The target is a restriction endonuclease type IV Mrr domain-containing protein from Actinomycetes.

Target sequence: MPNLDSPILKSHLDRASDPTNSTHIRGRAFEDALEHVFGAVPGCDVQRNSLNRFTSEEVDISVMNFREGNGLRALPEIFLVECKNWSEPVDSATVNEFAAKIRHRGCTLGILVAANGVTGNPYEKTAAYQSAALALVERTRMLLLTTADLNMLVSSQDVVRLLHRRLLDLVAAGTFTLG

Starting minibinder: MSKKERNEFRIDEFMEFLKLAPLEDFTKEVLKRALESAKENFKDHSSPKLEKLLEYIKKLIKEV

Modelled complex:
Amino acid sequence: MPNLDSPILKSHLDRASDPTNSTHIRGRAFEDALEHVFGAVPGCDVQRNSLNRFTSEEVDISVMNFREGNGLRALPEIFLVECKNWSEPVDSATVNEFAAKIRHRGCTLGILVAANGVTGNPYEKTAAYQSAALALVERTRMLLLTTADLNMLVSSQDVVRLLHRRLLDLVAAGTFTLG
Amino acid sequence: MSKKERNEFRIDEFMEFLKLAPLEDFTKEVLKRALESAKENFKDHSSPKLEKLLEYIKKLIKEV
């Protein structure tokens, strides 16, 4: 049974936040971390799509989810992952772009992994939180994860619980939640 | 689609999610947070489906 390798995840996250690494190296390390996280989930096959900097239609990671009983059984069979290892919060324009990529791929769910979160206020649904709420009106679901979430992961079951809980929070609140 | 119709569809999706997700992934705290969020999110909506959803969440809280 695949399981999360906590030292490997930590190594990727350390490389992603190391200021002596270039932004390119830090960004690739962040993607390596998420490839490892989703690759550790029972019943998930991960495809990495990040290397073509000349096309705007690619997403960083695609996940084929076989919805096994000990895996992500409440998430759809395909979902997309976008990794933003930015020092600043991710803005509305970026969230809107990701929502469009999800729709253009015929998907219903994407996971935005924003190292330092998104702009706005979840209670007033402003800025990026407004974009997420509007995407839900159009049946596009987006979950938000941050580096703080990733740092708490020890096992594959932590990943499964995190995502099921975050999806619960999304359907209940009608926008991004931080848990 | 009207606001009432959109809310009814979202309540259906919420109920479907609750039936698919394994109960062991939730705690009382997590389900109580979701209940309060749903009450706020749907505060201007009234329907038999909403009442059933809220009662179902309360039932799950007791089971966890």

All the structures and binding effects described here come from computation, not from measurement.

The first round puts tyrosine in place of the binder's Leu31 and asparagine in place of Ala34. The variant is predicted to bind much more weakly, and no reliable bound structure emerges. Ala34 originally rests against the target's Leu168, which Leu31 only grazes. Larger, more polar side chains may fit poorly beside that leucine, though either substitution could be responsible.

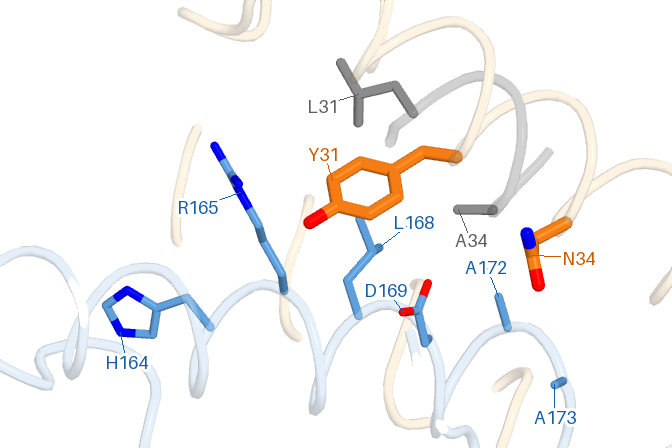
Tyr31 and Asn34 overlaid on the earlier pose near the target's Leu168, with old side chains gray, new ones orange and target residues blue. Each close-up shows one of several predicted models, with close polar atoms joined by dashes; a bond that most other predictions lack is treated as absent in the text.

Next come aspartate in place of Val30 and alanine in place of Ser37. The modelled interaction gets much stronger, and this becomes the best design so far. Asp30 keeps valine's contact with the target's Arg165 and adds a salt bridge to it. Ala37 lies against the target's Ala172 and Ala173, as serine did, and plausibly suits those methyl groups better while stabilizing the binder's second helix. The two contributions cannot be separated.

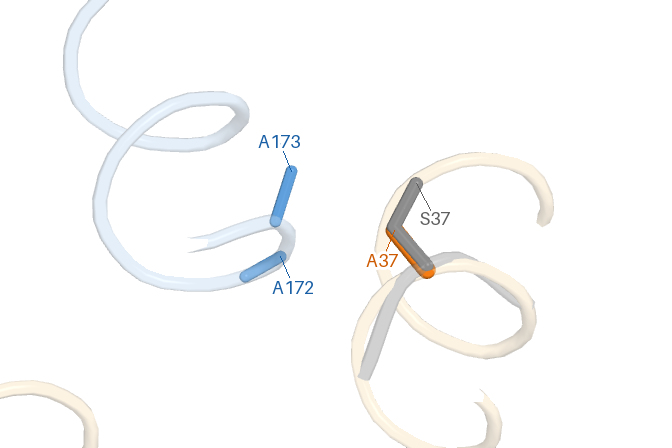
Alanine in place of Ser37, beside the target's Ala172 and Ala173.

Asparagine in place of Arg33, with phenylalanine in place of Ala37, is computed to be highly unfavorable. The short, neutral Asn33 loses arginine's salt bridge to the target's Asp169. Phe37 still meets the same two alanines, so its bulk finds no new partner.

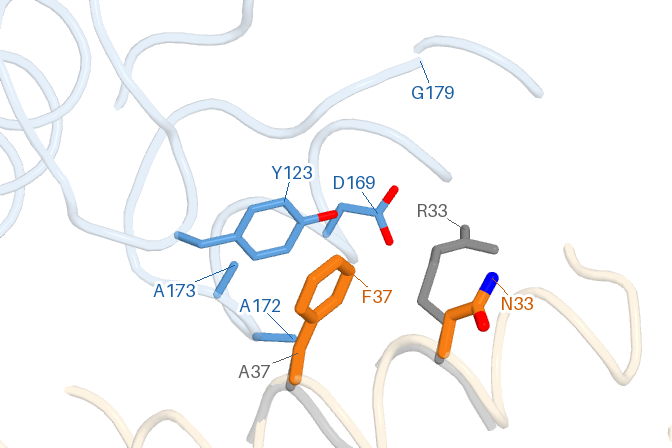
Asn33 and Phe37 with the target's Asp169, Ala172 and Ala173.

With leucine in place of Phe14 and glutamine in place of Asn41, the binder is predicted to bind more weakly. Leu14, in the first helix, retains the target's Val171 and Ala172 but no longer reaches Leu168. Gln41 hydrogen-bonds to the backbone of Val171 as well as Ala172, but gives up contact with Ala173. Thinner hydrophobic coverage may be the cost.

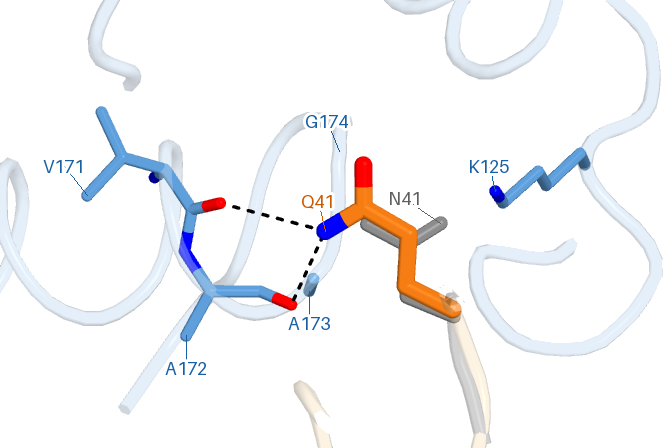
Glutamine in place of Asn41, near the target's Val171, Ala172 and Ala173.

Glutamine in place of both Arg6 and Arg33 is predicted to impair binding. Position 6 only brushes the target's Val137 with either side chain. The likelier cause is Gln33, which lacks the charge to pair with Asp169 and makes no lasting contact.

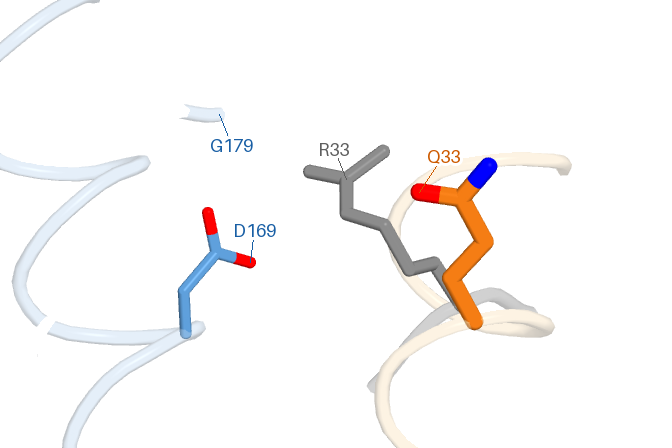
Glutamine in place of Arg33, near the target's Asp169.

The following round tries alanine in place of Leu18 and methionine in place of Leu20, and the modelled interaction gets weaker. Ala18 loses a marginal contact with the target's Leu168, while the flexible Met20 fails to settle on Ala74 in a target loop. The binder's Phe17 also leaves Ala74, and its Arg10 comes close to the like-charged Lys125 of the target.

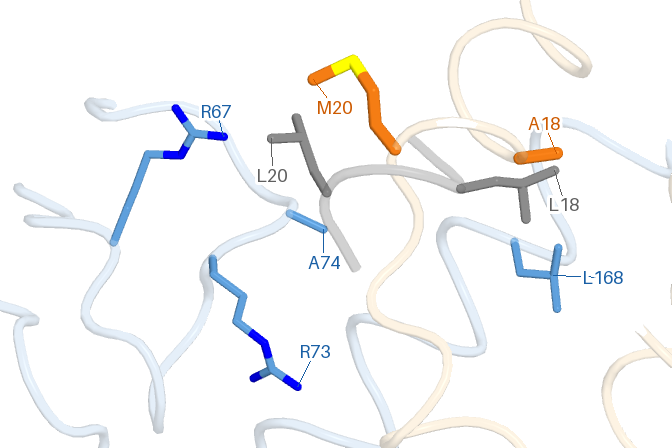
Ala18 and Met20 with the target's Arg73, Ala74 and Leu168.

Leucine in place of Phe17, together with tyrosine in place of Leu54, is predicted to improve binding, and both are carried forward in the best design so far. Leu17 gives up the target's Ala74 but keeps Leu167 and Leu168. The binder's Ala21 and Ala38 now meet His164 and Ala172, respectively, so the smaller side chain may let the surfaces settle differently. Position 54, in the third helix, has no steady target contact before or after, though an indirect effect is possible.

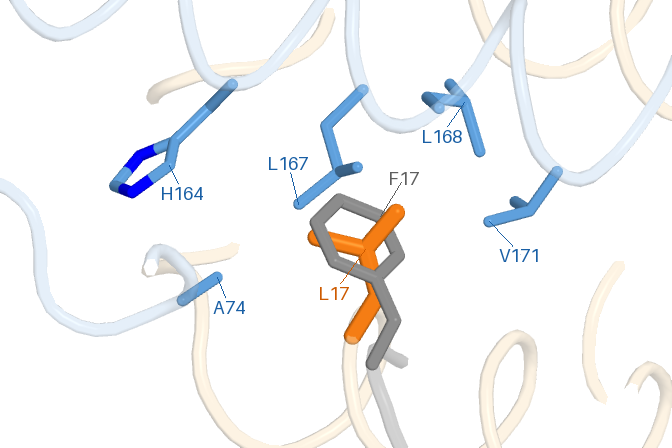
Leucine in place of Phe17, with the target's Ala74, Leu167 and Leu168.

Proline in place of Glu24 and aspartate in place of Arg33 make the modelled interaction far weaker. Loop position 24 stays at the fringe of the target's Arg161. Asp33 trades the salt bridge with Asp169 for one with Arg165, which Asp30 already engages. The reversed charge probably also sits badly near Asp169.

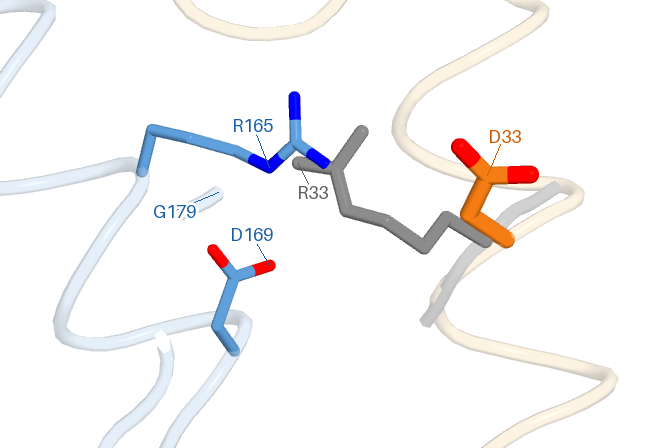
Aspartate in place of Arg33, with the target's Arg165 and Asp169.

A variant with glutamate in place of Asp30 and methionine in place of Arg33 is predicted to bind more weakly. Glu30 preserves the salt bridge to the target's Arg165. Met33 offers length without charge, and the lost pairing with Asp169 is again the natural suspect.

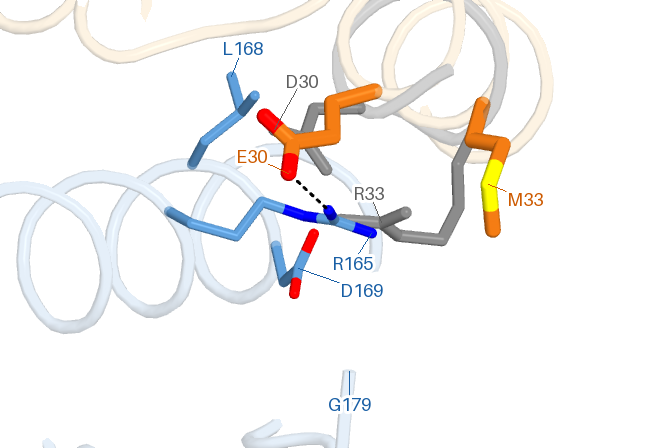
Glu30 and Met33 with the target's Arg165 and Asp169.

Tyrosine in place of Phe14 and isoleucine in place of Leu31 leave predicted binding essentially unchanged, and neither is adopted. Tyrosine's ring covers the target's Leu168, Val171 and Ala172 just as phenylalanine's does, and position 31 remains peripheral.

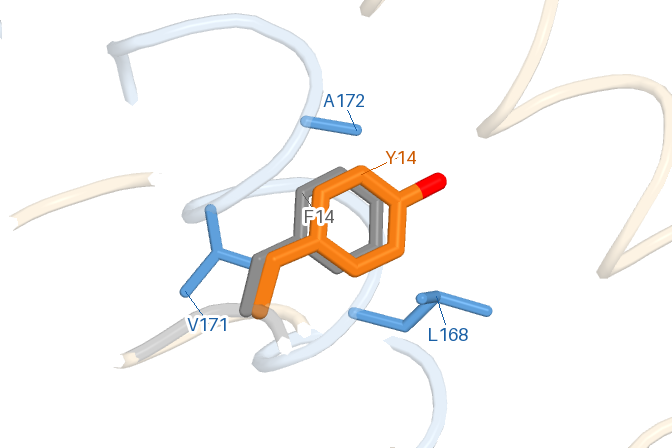
Tyrosine in place of Phe14, with the target's Leu168, Val171 and Ala172.

The next pair, phenylalanine in place of Leu20 and methionine in place of Ala38, is computed to be strongly unfavorable. The contacts do not explain why. Phe20 stays on the target's Ala74 and adds a backbone hydrogen bond to Arg73, while Met38 stays on Ala172 and gains a backbone hydrogen bond there.

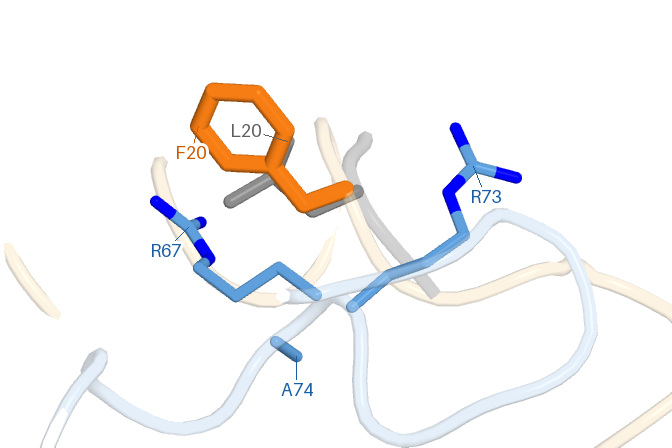
Phenylalanine in place of Leu20, near the target's Arg73 and Ala74.

Glycine in place of Leu20 with glutamine in place of Phe26 is predicted to impair binding severely, leaving the binder's placement uncertain. Glycine has no side chain to offer the target's Ala74. Glutamine removes a ring that reaches from the binder's loop to His164, Arg165 and Leu168, so two hydrophobic supports disappear together.

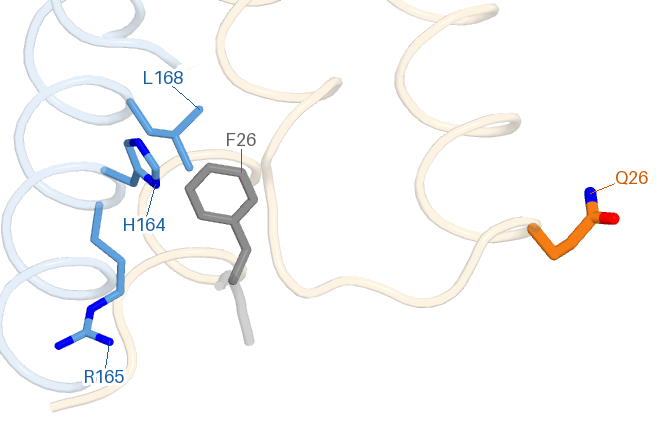
Gln26 overlaid on the earlier pose, with the target's His164, Arg165 and Leu168.

With glycine in place of Glu13 and asparagine in place of Pro22, the modelled interaction gets weaker. Both original residues contact the target only lightly by now, and Asn22 gains a hydrogen bond to the backbone of its Gly69. The cost may instead lie in flexibility, since glycine tends to loosen a helix and losing proline frees a loop.

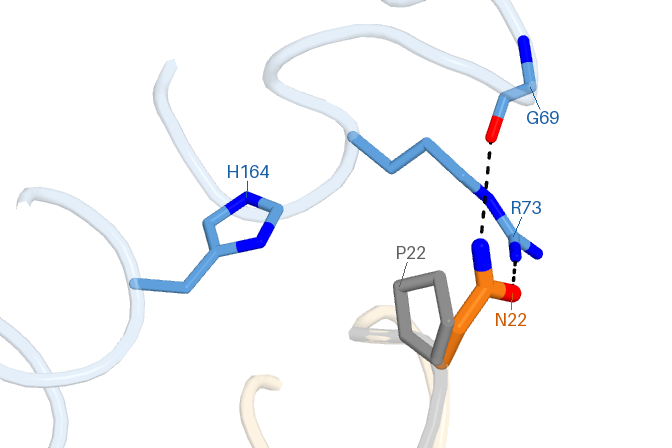
Asparagine in place of Pro22, near the target's Gly69 and His164.

Glutamate in place of Phe26 and valine in place of Ala38 yield a binder predicted to bind far more weakly, with no dependable docked arrangement. A charge replaces the ring against the target's Leu168, and a branched side chain takes alanine's spot against Ala172. Either could disrupt the fit.

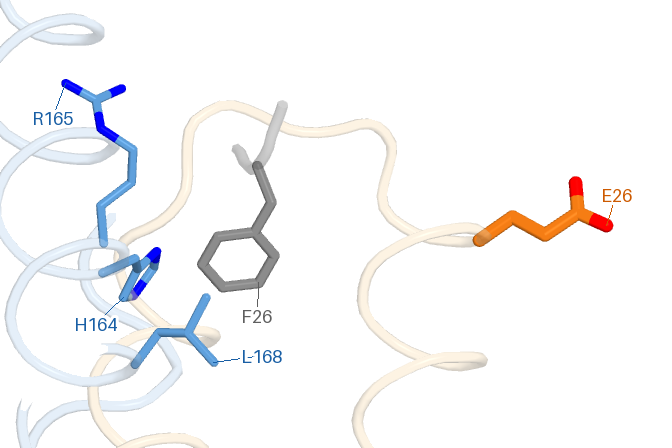
Glu26 overlaid on the earlier pose, with the target's His164, Arg165 and Leu168.

Another round brings serine in place of Asp25 and tyrosine in place of Ala38, and is computed to be very unfavorable. Ser25 stays against the target's Arg161 but loses the hydrogen bond to His164. Tyr38 reaches Val171, yet the binder's Ala37 and Asn41 both lose Ala173, suggesting that the ring displaces this end of the helix.

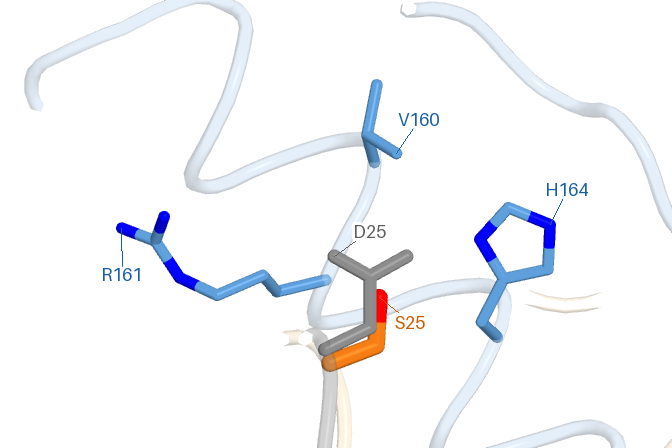
Serine in place of Asp25, with the target's Arg161 and His164.

Leucine in place of Arg33 and isoleucine in place of Asn41 are predicted to impair binding greatly, and the complex cannot be modelled with confidence. Neither greasy side chain can supply the polar links of the originals: Arg33's salt bridge to the target's Asp169, and Asn41's hydrogen bonds to Lys125 and the Ala172 backbone.

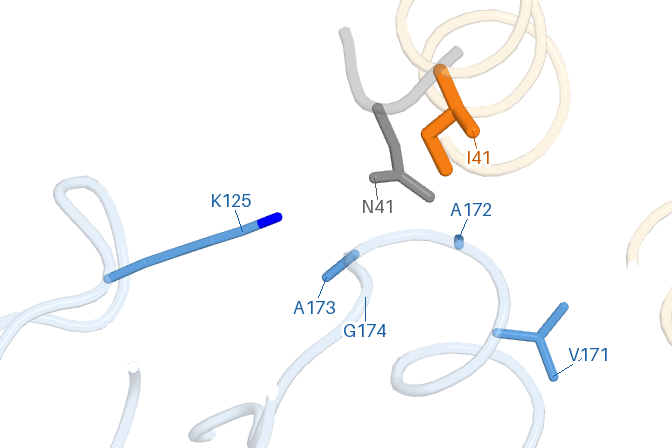
Isoleucine in place of Asn41, near the target's Lys125 and Ala172.

Isoleucine in place of Leu20, with glutamine in place of Asn41, makes little difference to predicted binding and is not kept. Ile20 holds the target's Ala74 and adds packing and a backbone hydrogen bond with Arg73. Gln41 loses Lys125 and Ala173 but hydrogen-bonds to the backbone of Val171 and Ala172. Gains and losses may offset each other.

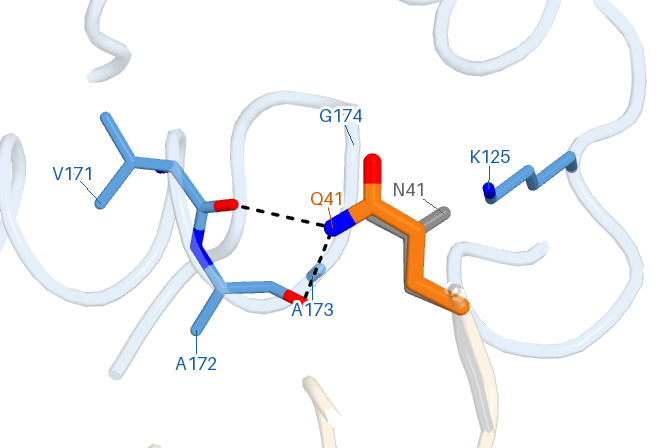
Glutamine in place of Asn41, with the target's Lys125, Val171 and Ala172.

The best design overall carries Leu17, Asp30, Ala37 and Tyr54, and is predicted to bind much more tightly than the starting minibinder.

Final sequence: MSKKERNEFRIDEFMELLKLAPLEDFTKEDLKRALEAAKENFKDHSSPKLEKLYEYIKKLIKEV

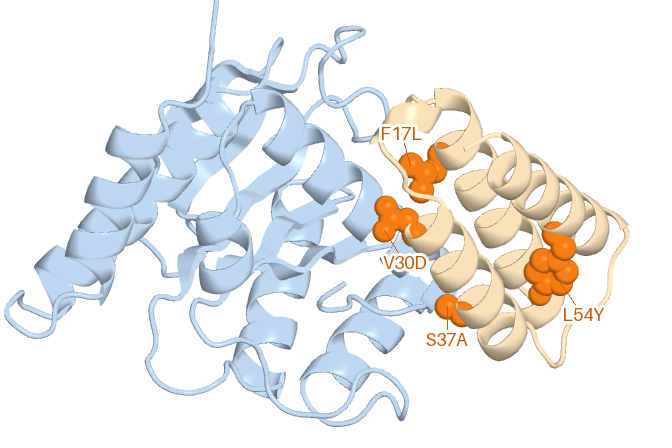
The final complex, with the target pale blue, the binder pale orange and the substituted side chains as orange spheres.

The predictions favor a binder that covers the target's helix from Arg161 to Ala173, with hydrophobic side chains around Leu168. That means aromatic rings at binder positions 14 and 26, leucine at 17 and a small alanine at 34. At the edge, leucine or isoleucine at 20 suits the target's Ala74 loop, and alanines at 37 and 38 fit against its Ala172.

Polar partners complete the modelled interface: an acid at binder position 30 for the target's Arg165, arginine at 33 for Asp169, aspartate at 25 for His164, and an amide at 41 for the Ala172 backbone. Every substitution came paired with another, so the repeated patterns are the best guide. They argue against giving up Arg33, making position 26 polar or enlarging Ala38, even when the replacement brings new contacts.